Binding a PaaI family thioesterase, swap by swap

This site poses a problem of mixed chemistry. On the target, a PaaI family thioesterase from the Terrabacteria group, small nonpolar side chains and exposed loop backbone lie close to both acidic and basic groups. A binder has to cover the greasy parts without stranding polar atoms that would otherwise face water.

Target sequence: MECTTRMQQLQEEYKNDRFATNAGCKIVEVCADKVICEMPVSDQLLNAHGGIMGGAIFTLADFTFAIAANLGGIPSVAIECNIRYYAAAKGSKLIATCTTDKEGRHLGHYTVDISDDTGKKIAGYTAIAYHNH

Starting design, a 90-residue minibinder: GEYEKYVKSYKFEENGLTARVEIYVEVDDDDEKDAIADEIFKEALKELRKSFDGIVKLQFFDYKSGDWIVTYQAQWKSDDPDDYTANKYN

All structures and binding outcomes here come from computer prediction, not from measurement. Each trial alters the current lead and is compared with it. Swapped residues always belong to the binder, and the residues they touch belong to the target.

1. Q: What follows from Gly54→Asp and Ile55→Gln? Gly54, in a loop, grazes the target's Arg6, while Ile55, on strand 3, rests against its Val30, Cys31 and Ala32. A: The pair is predicted to bind far worse, and the starting design stays. No reliable binding arrangement emerges. A polar amide may suit this nonpolar patch poorly, though losing the flexible glycine could also matter.

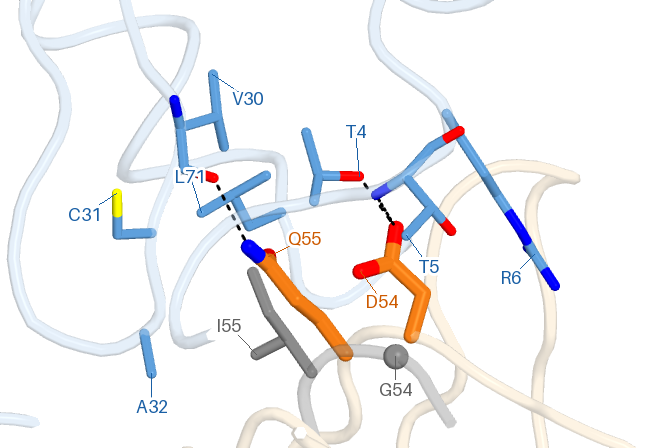
Ile55→Gln and Gly54→Asp near the target's Arg6, Val30, Cys31 and Ala32, with old side chains gray, new ones orange and target residues blue. Throughout, dashed lines are the polar contacts of just the one model drawn; the description keeps to bonds found in a majority of the models.

2. Q: How do Leu17→Lys, Arg20→Tyr, Trp76→Tyr and Tyr89→His fare? Loop residue Leu17 touches the target's Arg6. Arg20, on strand 2, hydrogen-bonds to the Gly72 backbone and contacts Ile74. Trp76 has no steady partner, and Tyr89, on strand 5, lies along Thr100 to Glu103. A: The calculation strongly disfavors the set, which is dropped. The binder's placement becomes uncertain. Lysine might repel the target's Arg6, and histidine offers less surface than tyrosine, but neither effect is isolated.

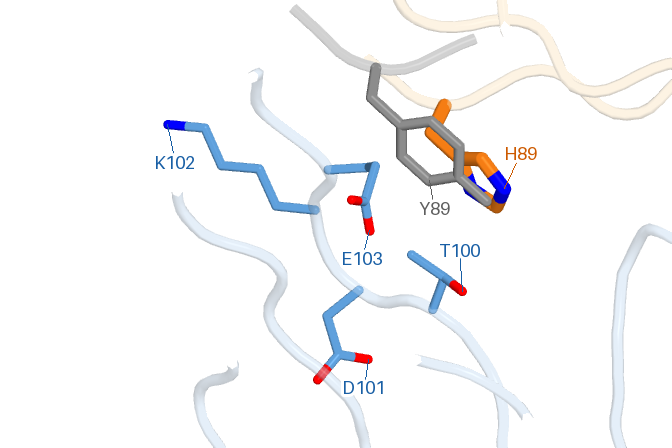
Tyr89→His beside the target's Thr100, Asp101, Lys102 and Glu103.

3. Q: What about Thr18→Val and Gln73→Lys? Thr18, on strand 2, touches the target's Leu71 and hydrogen-bonds to its backbone. Gln73, on strand 4, bonds to the Ala32 backbone. A: The modelled interface improves, making this the current lead. Val18 keeps the Leu71 contact without the hydrogen bond. Lys73 reaches the target's Thr100 with a hydrogen bond and Glu103 with a salt bridge, while the binder's Tyr89 loses touch with the target's Lys102. The new charge pair and a nonpolar neighbor for Leu71 may both help.

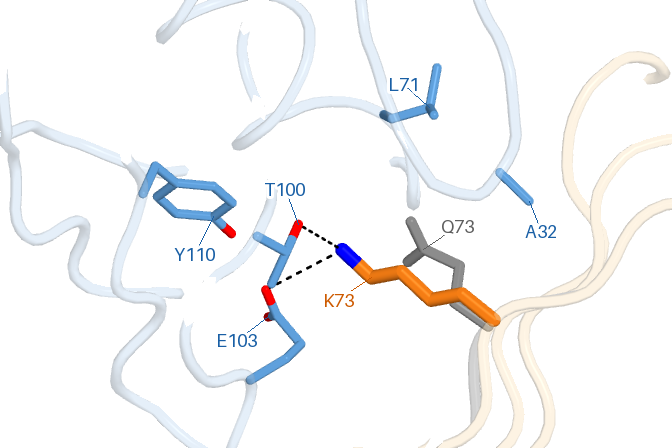
Gln73→Lys among the target's Ala32, Thr100 and Glu103.

4. Q: Where do Val18→Ile, Asp53→Thr, Ile55→Leu and Phe61→Leu take the design? Val18 touches the target's Leu71, and loop residue Asp53 forms a salt bridge with Arg6. On strand 3, Ile55 covers Val30 to Ala32 and Phe61 meets Arg105. A: This variant is predicted to bind better and becomes the current lead. Ile18 extends to Gly72, both leucines keep their predecessors' partners, and Thr53 gives up the salt bridge. The target's Arg105 gains a hydrogen bond from the binder's Gln59 and contact with Trp68, though the binder's Arg20 now sits near it. A closer fit around these target loops may outweigh the lost charge pair.

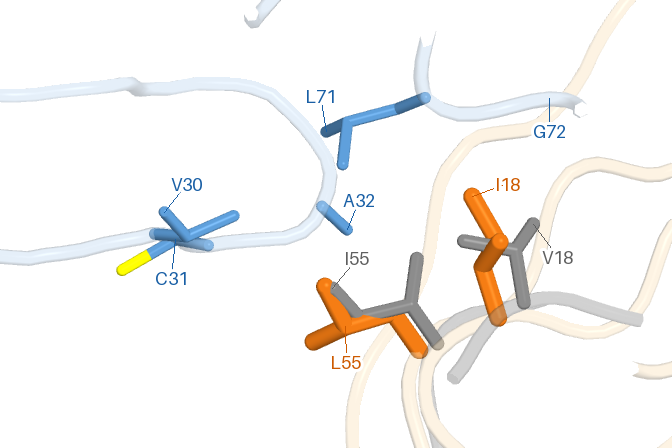
Ile55→Leu and Val18→Ile with the target's Val30, Cys31, Ala32, Leu71 and Gly72.

5. Q: What comes of Leu17→His, Ile18→Leu, Leu55→Asp and Leu61→Ala? In order, the old residues touch the target's Cys3 and Arg6, Leu71 and Gly72, Val30 to Ala32, and Arg105. A: The result is far inferior by the score and is set aside. No dependable complex is predicted. Burying a carboxylate against nonpolar residues is costly, so Asp55 is a suspect, but the other swaps also alter hydrophobic contacts.

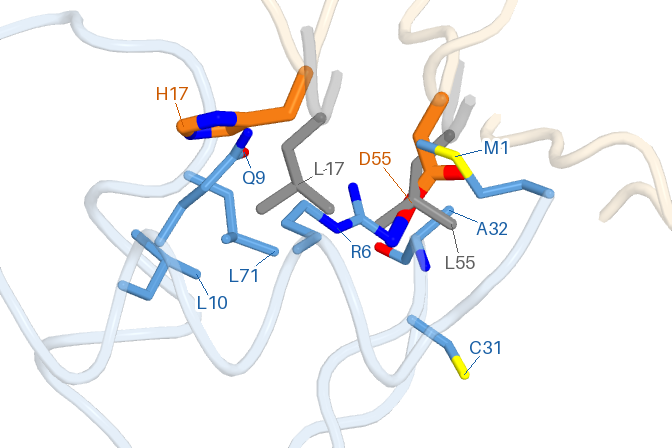
Leu55→Asp and Leu17→His near the target's Arg6, Leu10, Cys31 and Ala32.

6. Q: How does the design respond to Glu22→Asp, Phe52→Ala, Lys73→Phe and Gln75→Glu? Glu22, on strand 2, pairs with the target's Arg105, and Phe52 has no steady contact. Lys73 bonds to Thr100 and Glu103. Gln75, on strand 4, touches Cys31 and bonds to the Ala32 backbone. A: The swaps are predicted to weaken binding and are not kept. Asp22 retains its salt bridge and Glu75 adds one to Arg6. Phe73, however, only leans on Ala32 and Leu71, and the binder's Leu55 leaves the target's Val30 and Cys31. The added charge pair apparently cannot repay these losses.

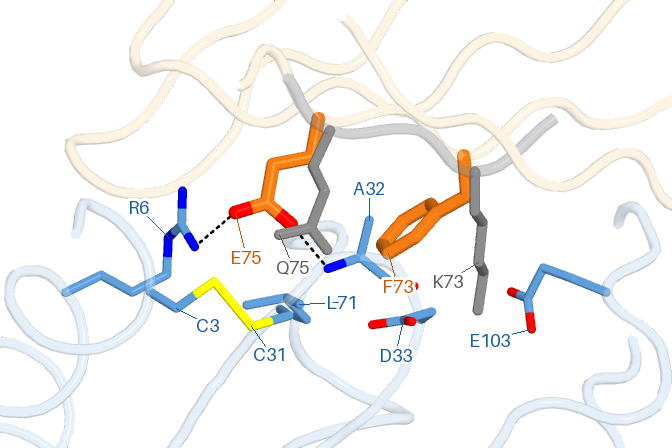
Lys73→Phe and Gln75→Glu with the target's Arg6, Cys31, Ala32, Leu71 and Glu103.

7. Q: What do Lys73→Ser and Asp79→Glu do? Besides bonding to the target's Thr100 and Glu103, Lys73 lies against Ala32 and Asp33. Asp79, in a loop, has no steady partner. A: The modelled interface deteriorates, so the current lead stands. Ser73 and the binder's Asn87 hydrogen-bond to the target's Asp33, while Glu79 stays out of contact. The likely cost is that short, neutral serine cannot replace lysine's links to Thr100 and Glu103.

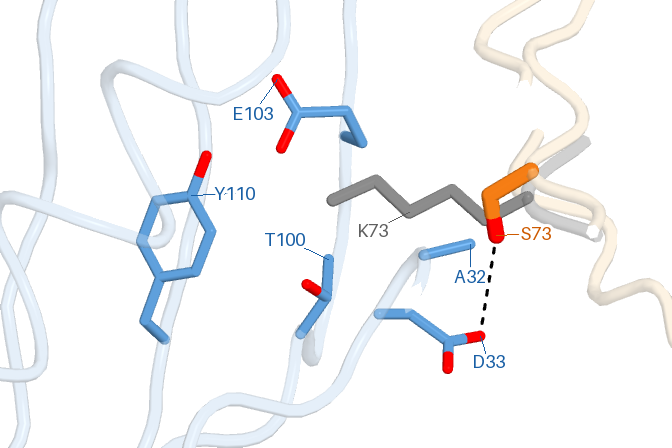
Lys73→Ser near the target's Asp33, Thr100 and Glu103.

8. Q: How do Leu17→Met, Ile18→Arg, Thr71→Tyr and Ala74→Val turn out? Leu17 touches the target's Cys3 and Arg6, and Ile18 its Leu71 and Gly72. On strand 4, Thr71 hydrogen-bonds to the Glu103 backbone and Ala74 brushes Ala32. A: Predicted binding is much worse, and the set is discarded. The binder finds no well-defined position. Arginine brings charge to a nonpolar contact, and tyrosine may be too long to make threonine's bond.

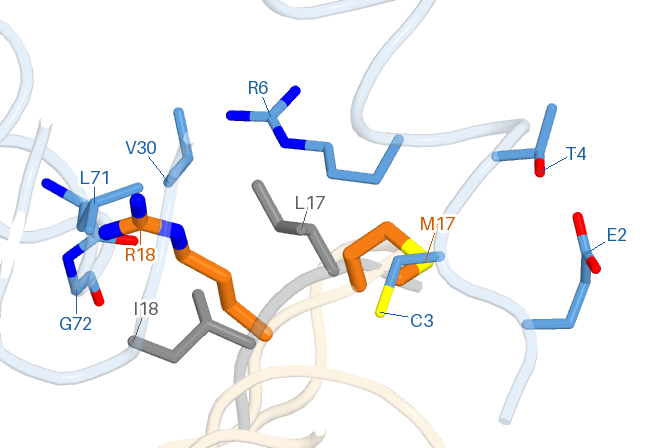
Leu17→Met and Ile18→Arg, laid onto the earlier design's pose, near the target's Cys3, Arg6, Leu71 and Gly72.

9. Q: What happens along strand 2 with Ile18→Met, Arg20→Leu, Glu22→Asp and Tyr24→Glu? Ile18 covers the target's Leu71 and Gly72. Arg20 touches Ile74 and lies near Arg105, which Glu22 pairs with and Tyr24 grazes. A: The calculation favors this variant, and it becomes the current lead. Met18 and Asp22 keep the old partners, Leu20 covers Gly72 and Ile74, and Glu24 makes no steady contact. The binder's Asn15 gains a hydrogen bond to the target's Leu71 backbone, and Leu17 reaches its Leu10. Replacing a repelling charge with a hydrophobic contact plausibly helps, though the credit cannot be divided among the swaps.

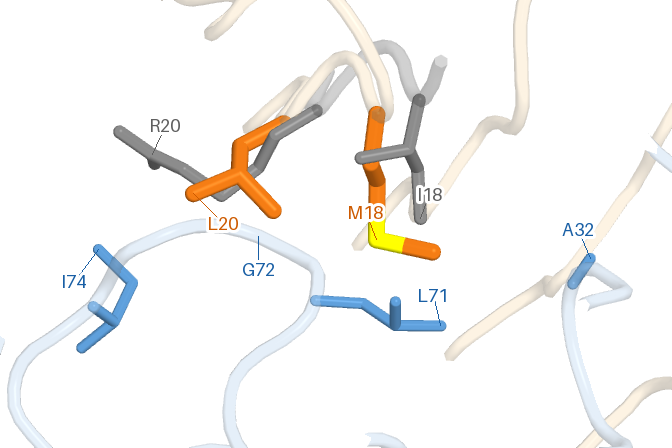
Arg20→Leu and Ile18→Met against the target's Leu71, Gly72 and Ile74.

10. Q: What is the effect of Asn15→Val and Val56→Ala? Loop residue Asn15 bonds to the target's Leu71 backbone, and Val56, on strand 3, only skims Ala32. A: The pair is predicted to weaken binding greatly and is dropped. Val15 rests on Gly72 and Gly73, Ala56 has no steady partner, and the binder's Lys57 lies less snugly against the target's Glu103. Valine's side chain cannot hydrogen-bond, a possible cause, though alanine may also unsettle the strand.

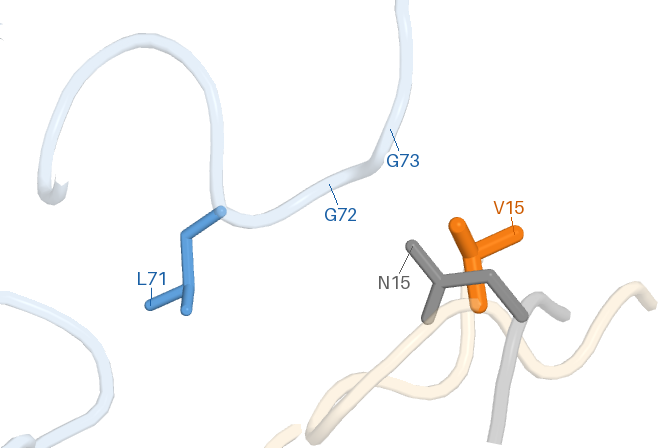
Asn15→Val beside the target's Leu71, Gly72 and Gly73.

11. Q: And Asn15→Gln with Trp68→Tyr? Asn15 has its bond to the target's Leu71, while Trp68, in another loop, spans Lys102, Gly104 and Arg105. A: The modelled interface deteriorates sharply, leaving the current lead in place. Gln15 merely grazes Leu71 to Ile74. Tyr68 bonds to the Glu103 backbone but loses Lys102. The longer amide seems to miss asparagine's geometry, and the smaller ring covers less, so either could contribute.

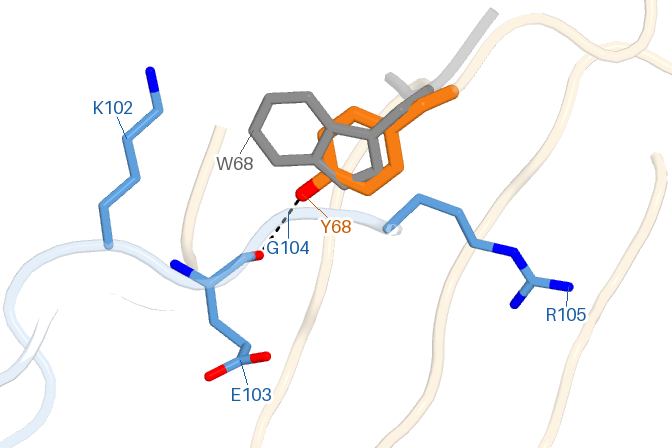
Trp68→Tyr along the target's Lys102 to Arg105.

12. Q: How do Asn15→Ala and Leu20→Phe compare? Asn15 bonds to the target's Leu71 backbone, and Leu20 sits on Gly72 and Ile74. A: They are inferior by the score and are not kept. Ala15 makes only faint contact, and Phe20 keeps Ile74 but trades Gly72 for His133. As with valine and glutamine at position 15, the backbone bond disappears, which suggests a shared cause, although each came with another swap.

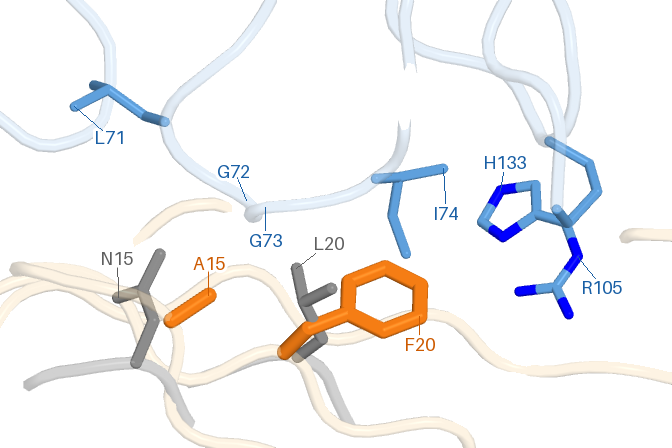
Leu20→Phe and Asn15→Ala near the target's Leu71, Gly72, Ile74 and His133.

13. Q: What results from Leu17→Phe, Leu20→Phe, Lys57→Arg and Tyr89→His? Leu17 touches the target's Arg6 and Leu10, and Leu20 its Gly72 and Ile74. Lys57, on strand 3, pairs with Glu103, and Tyr89 lines Thr100 to Glu103. A: The variant is heavily disfavored by the calculation and goes no further. Its placement is too uncertain to read contacts from. Rigid rings may crowd the leucine sites, and His89 again appears in a losing set.

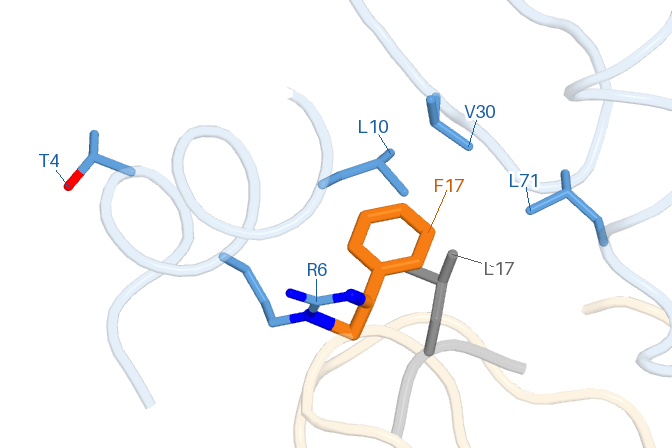
Leu17→Phe near the target's Arg6 and Leu10.

14. Q: What about Asn15→Gln, Leu55→Val, Gln59→Asp and Lys73→Met? Asn15 bonds to the target's Leu71, and Leu55 covers Cys31 and Ala32. Gln59, on strand 3, hydrogen-bonds to Arg105 and the Gly104 backbone, while Lys73 links Thr100 and Glu103. A: The design is predicted to bind far worse and is discarded. No trustworthy complex appears. Methionine lacks lysine's charge, and aspartate cannot donate to a backbone carbonyl as glutamine can, so several polar links may fail together.

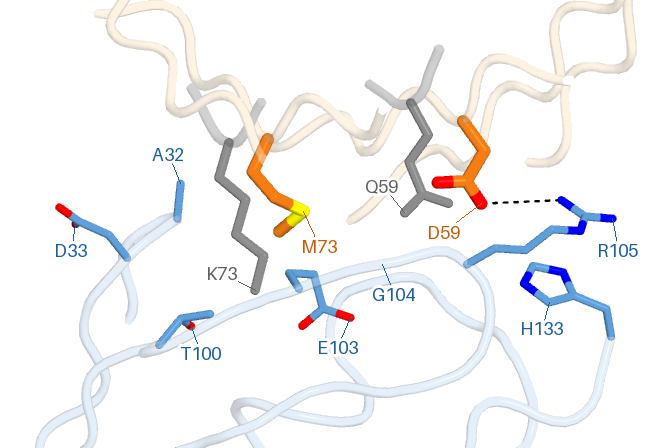
Lys73→Met and Gln59→Asp with the target's Thr100, Glu103, Gly104 and Arg105.

15. Q: How does strand 4 take Thr71→Tyr and Lys73→Arg? Thr71 bonds to the backbone of the target's Glu103, and Lys73 pairs with its side chain. A: The pair is greatly inferior by the score, and the current lead holds. The prediction settles on no clear arrangement. Arginine preserves the charge, so bulk or geometry around Glu103 is the likelier problem, from either swap or both.

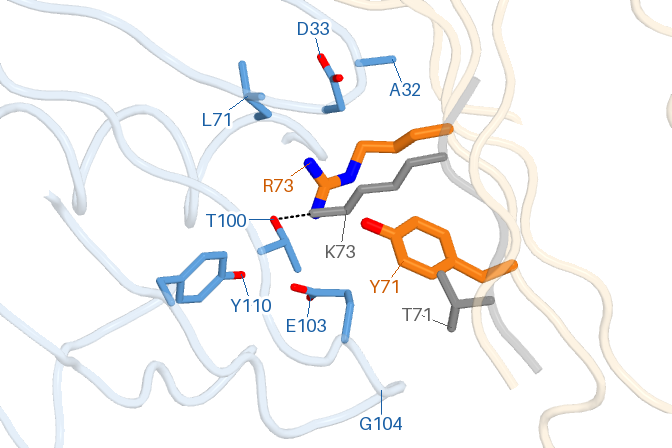
Lys73→Arg and Thr71→Tyr around the target's Thr100, Glu103 and Gly104.

16. Q: What follows from Gly16→Ser, Met18→Arg, Asp22→Thr and Leu55→Met? The backbone of loop residue Gly16 bonds to the target's Arg6. Met18 covers Leu71 and Gly72, Asp22 pairs with Arg105, and Leu55 meets Cys31 and Ala32. A: These swaps are predicted to weaken binding severely, and none is kept. The binder has no convincing placement. Arginine again faces a nonpolar partner, and threonine cannot form a salt bridge, so both are plausible causes.

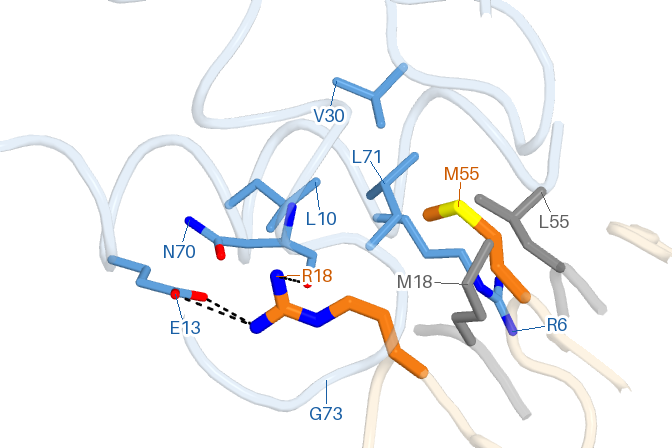
Met18→Arg and Leu55→Met near the target's Arg6, Val30 and Leu71.

17. Q: What do Gly16→Glu, Leu20→Arg, Gln59→Arg and Trp68→Tyr bring? Gly16 bonds to the target's Arg6, Leu20 covers Gly72 and Ile74, Gln59 bonds to Gly104 and Arg105, and Trp68 spans Lys102, Gly104 and Arg105. A: The calculation strongly disfavors them, so the current lead is unchanged. No reliable binding mode is found. The added arginines may repel the target's Arg105, but the starting design accommodates Arg20, so that swap alone is an unlikely explanation.

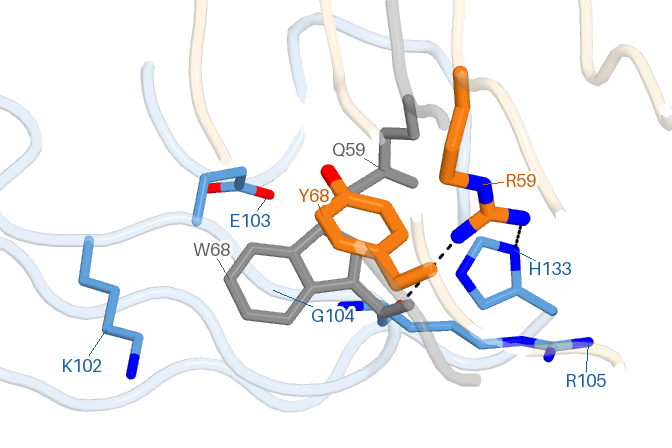
Gln59→Arg and Trp68→Tyr beside the target's Lys102, Gly104 and Arg105.

The best design overall comes from trial 9 and builds on trials 3 and 4. It differs from the start by Thr18→Met, Arg20→Leu, Glu22→Asp, Tyr24→Glu, Asp53→Thr, Ile55→Leu, Phe61→Leu and Gln73→Lys. It is predicted to bind far better than the start, with a confidently modelled interface.

Final sequence: GEYEKYVKSYKFEENGLMALVDIEVEVDDDDEKDAIADEIFKEALKELRKSFTGLVKLQFLDYKSGDWIVTYKAQWKSDDPDDYTANKYN

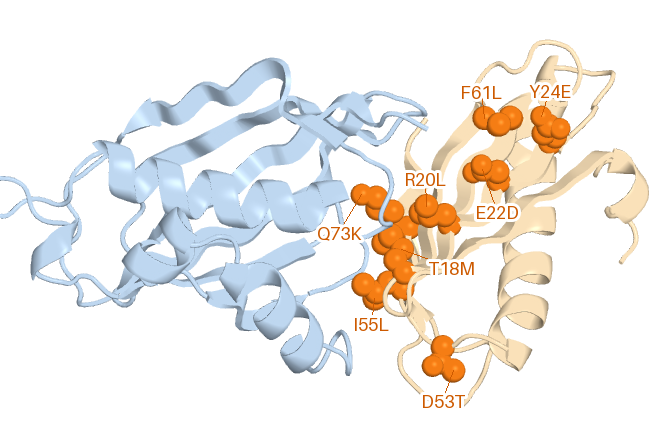
The whole final complex, with the target pale blue, the binder pale orange and side chains that differ from the start as orange spheres.

What does this target want? The predictions favor nonpolar, non-aromatic side chains at its greasy patches: the binder's Met18 and Leu20 over the target's Leu71, Gly72 and Ile74, Leu17 against Arg6 and Leu10, and Leu55 on Cys31 and Ala32. They also favor complementary charges, with the binder's Lys57 and Lys73 at the target's Glu103 and an acid at position 22 facing Arg105.

The binder's Asn15, Gln59, Thr71 and Gln75 supply polar groups of suitable reach for the target's backbone, and Gly16 offers its own backbone to the target's Arg6. Broad rings at binder positions 68 and 89 cover the target's Thr100 to Arg105, with Leu61 alongside.

The predictions disfavor designs with charge at binder position 18, polar residues at 55, tyrosine at 71, added positive charge near the target's Arg105, or replacements for Asn15 and Lys73. Even similar side chains often appear in losing sets. Since every trial combines swaps, these preferences are inferences about individual positions.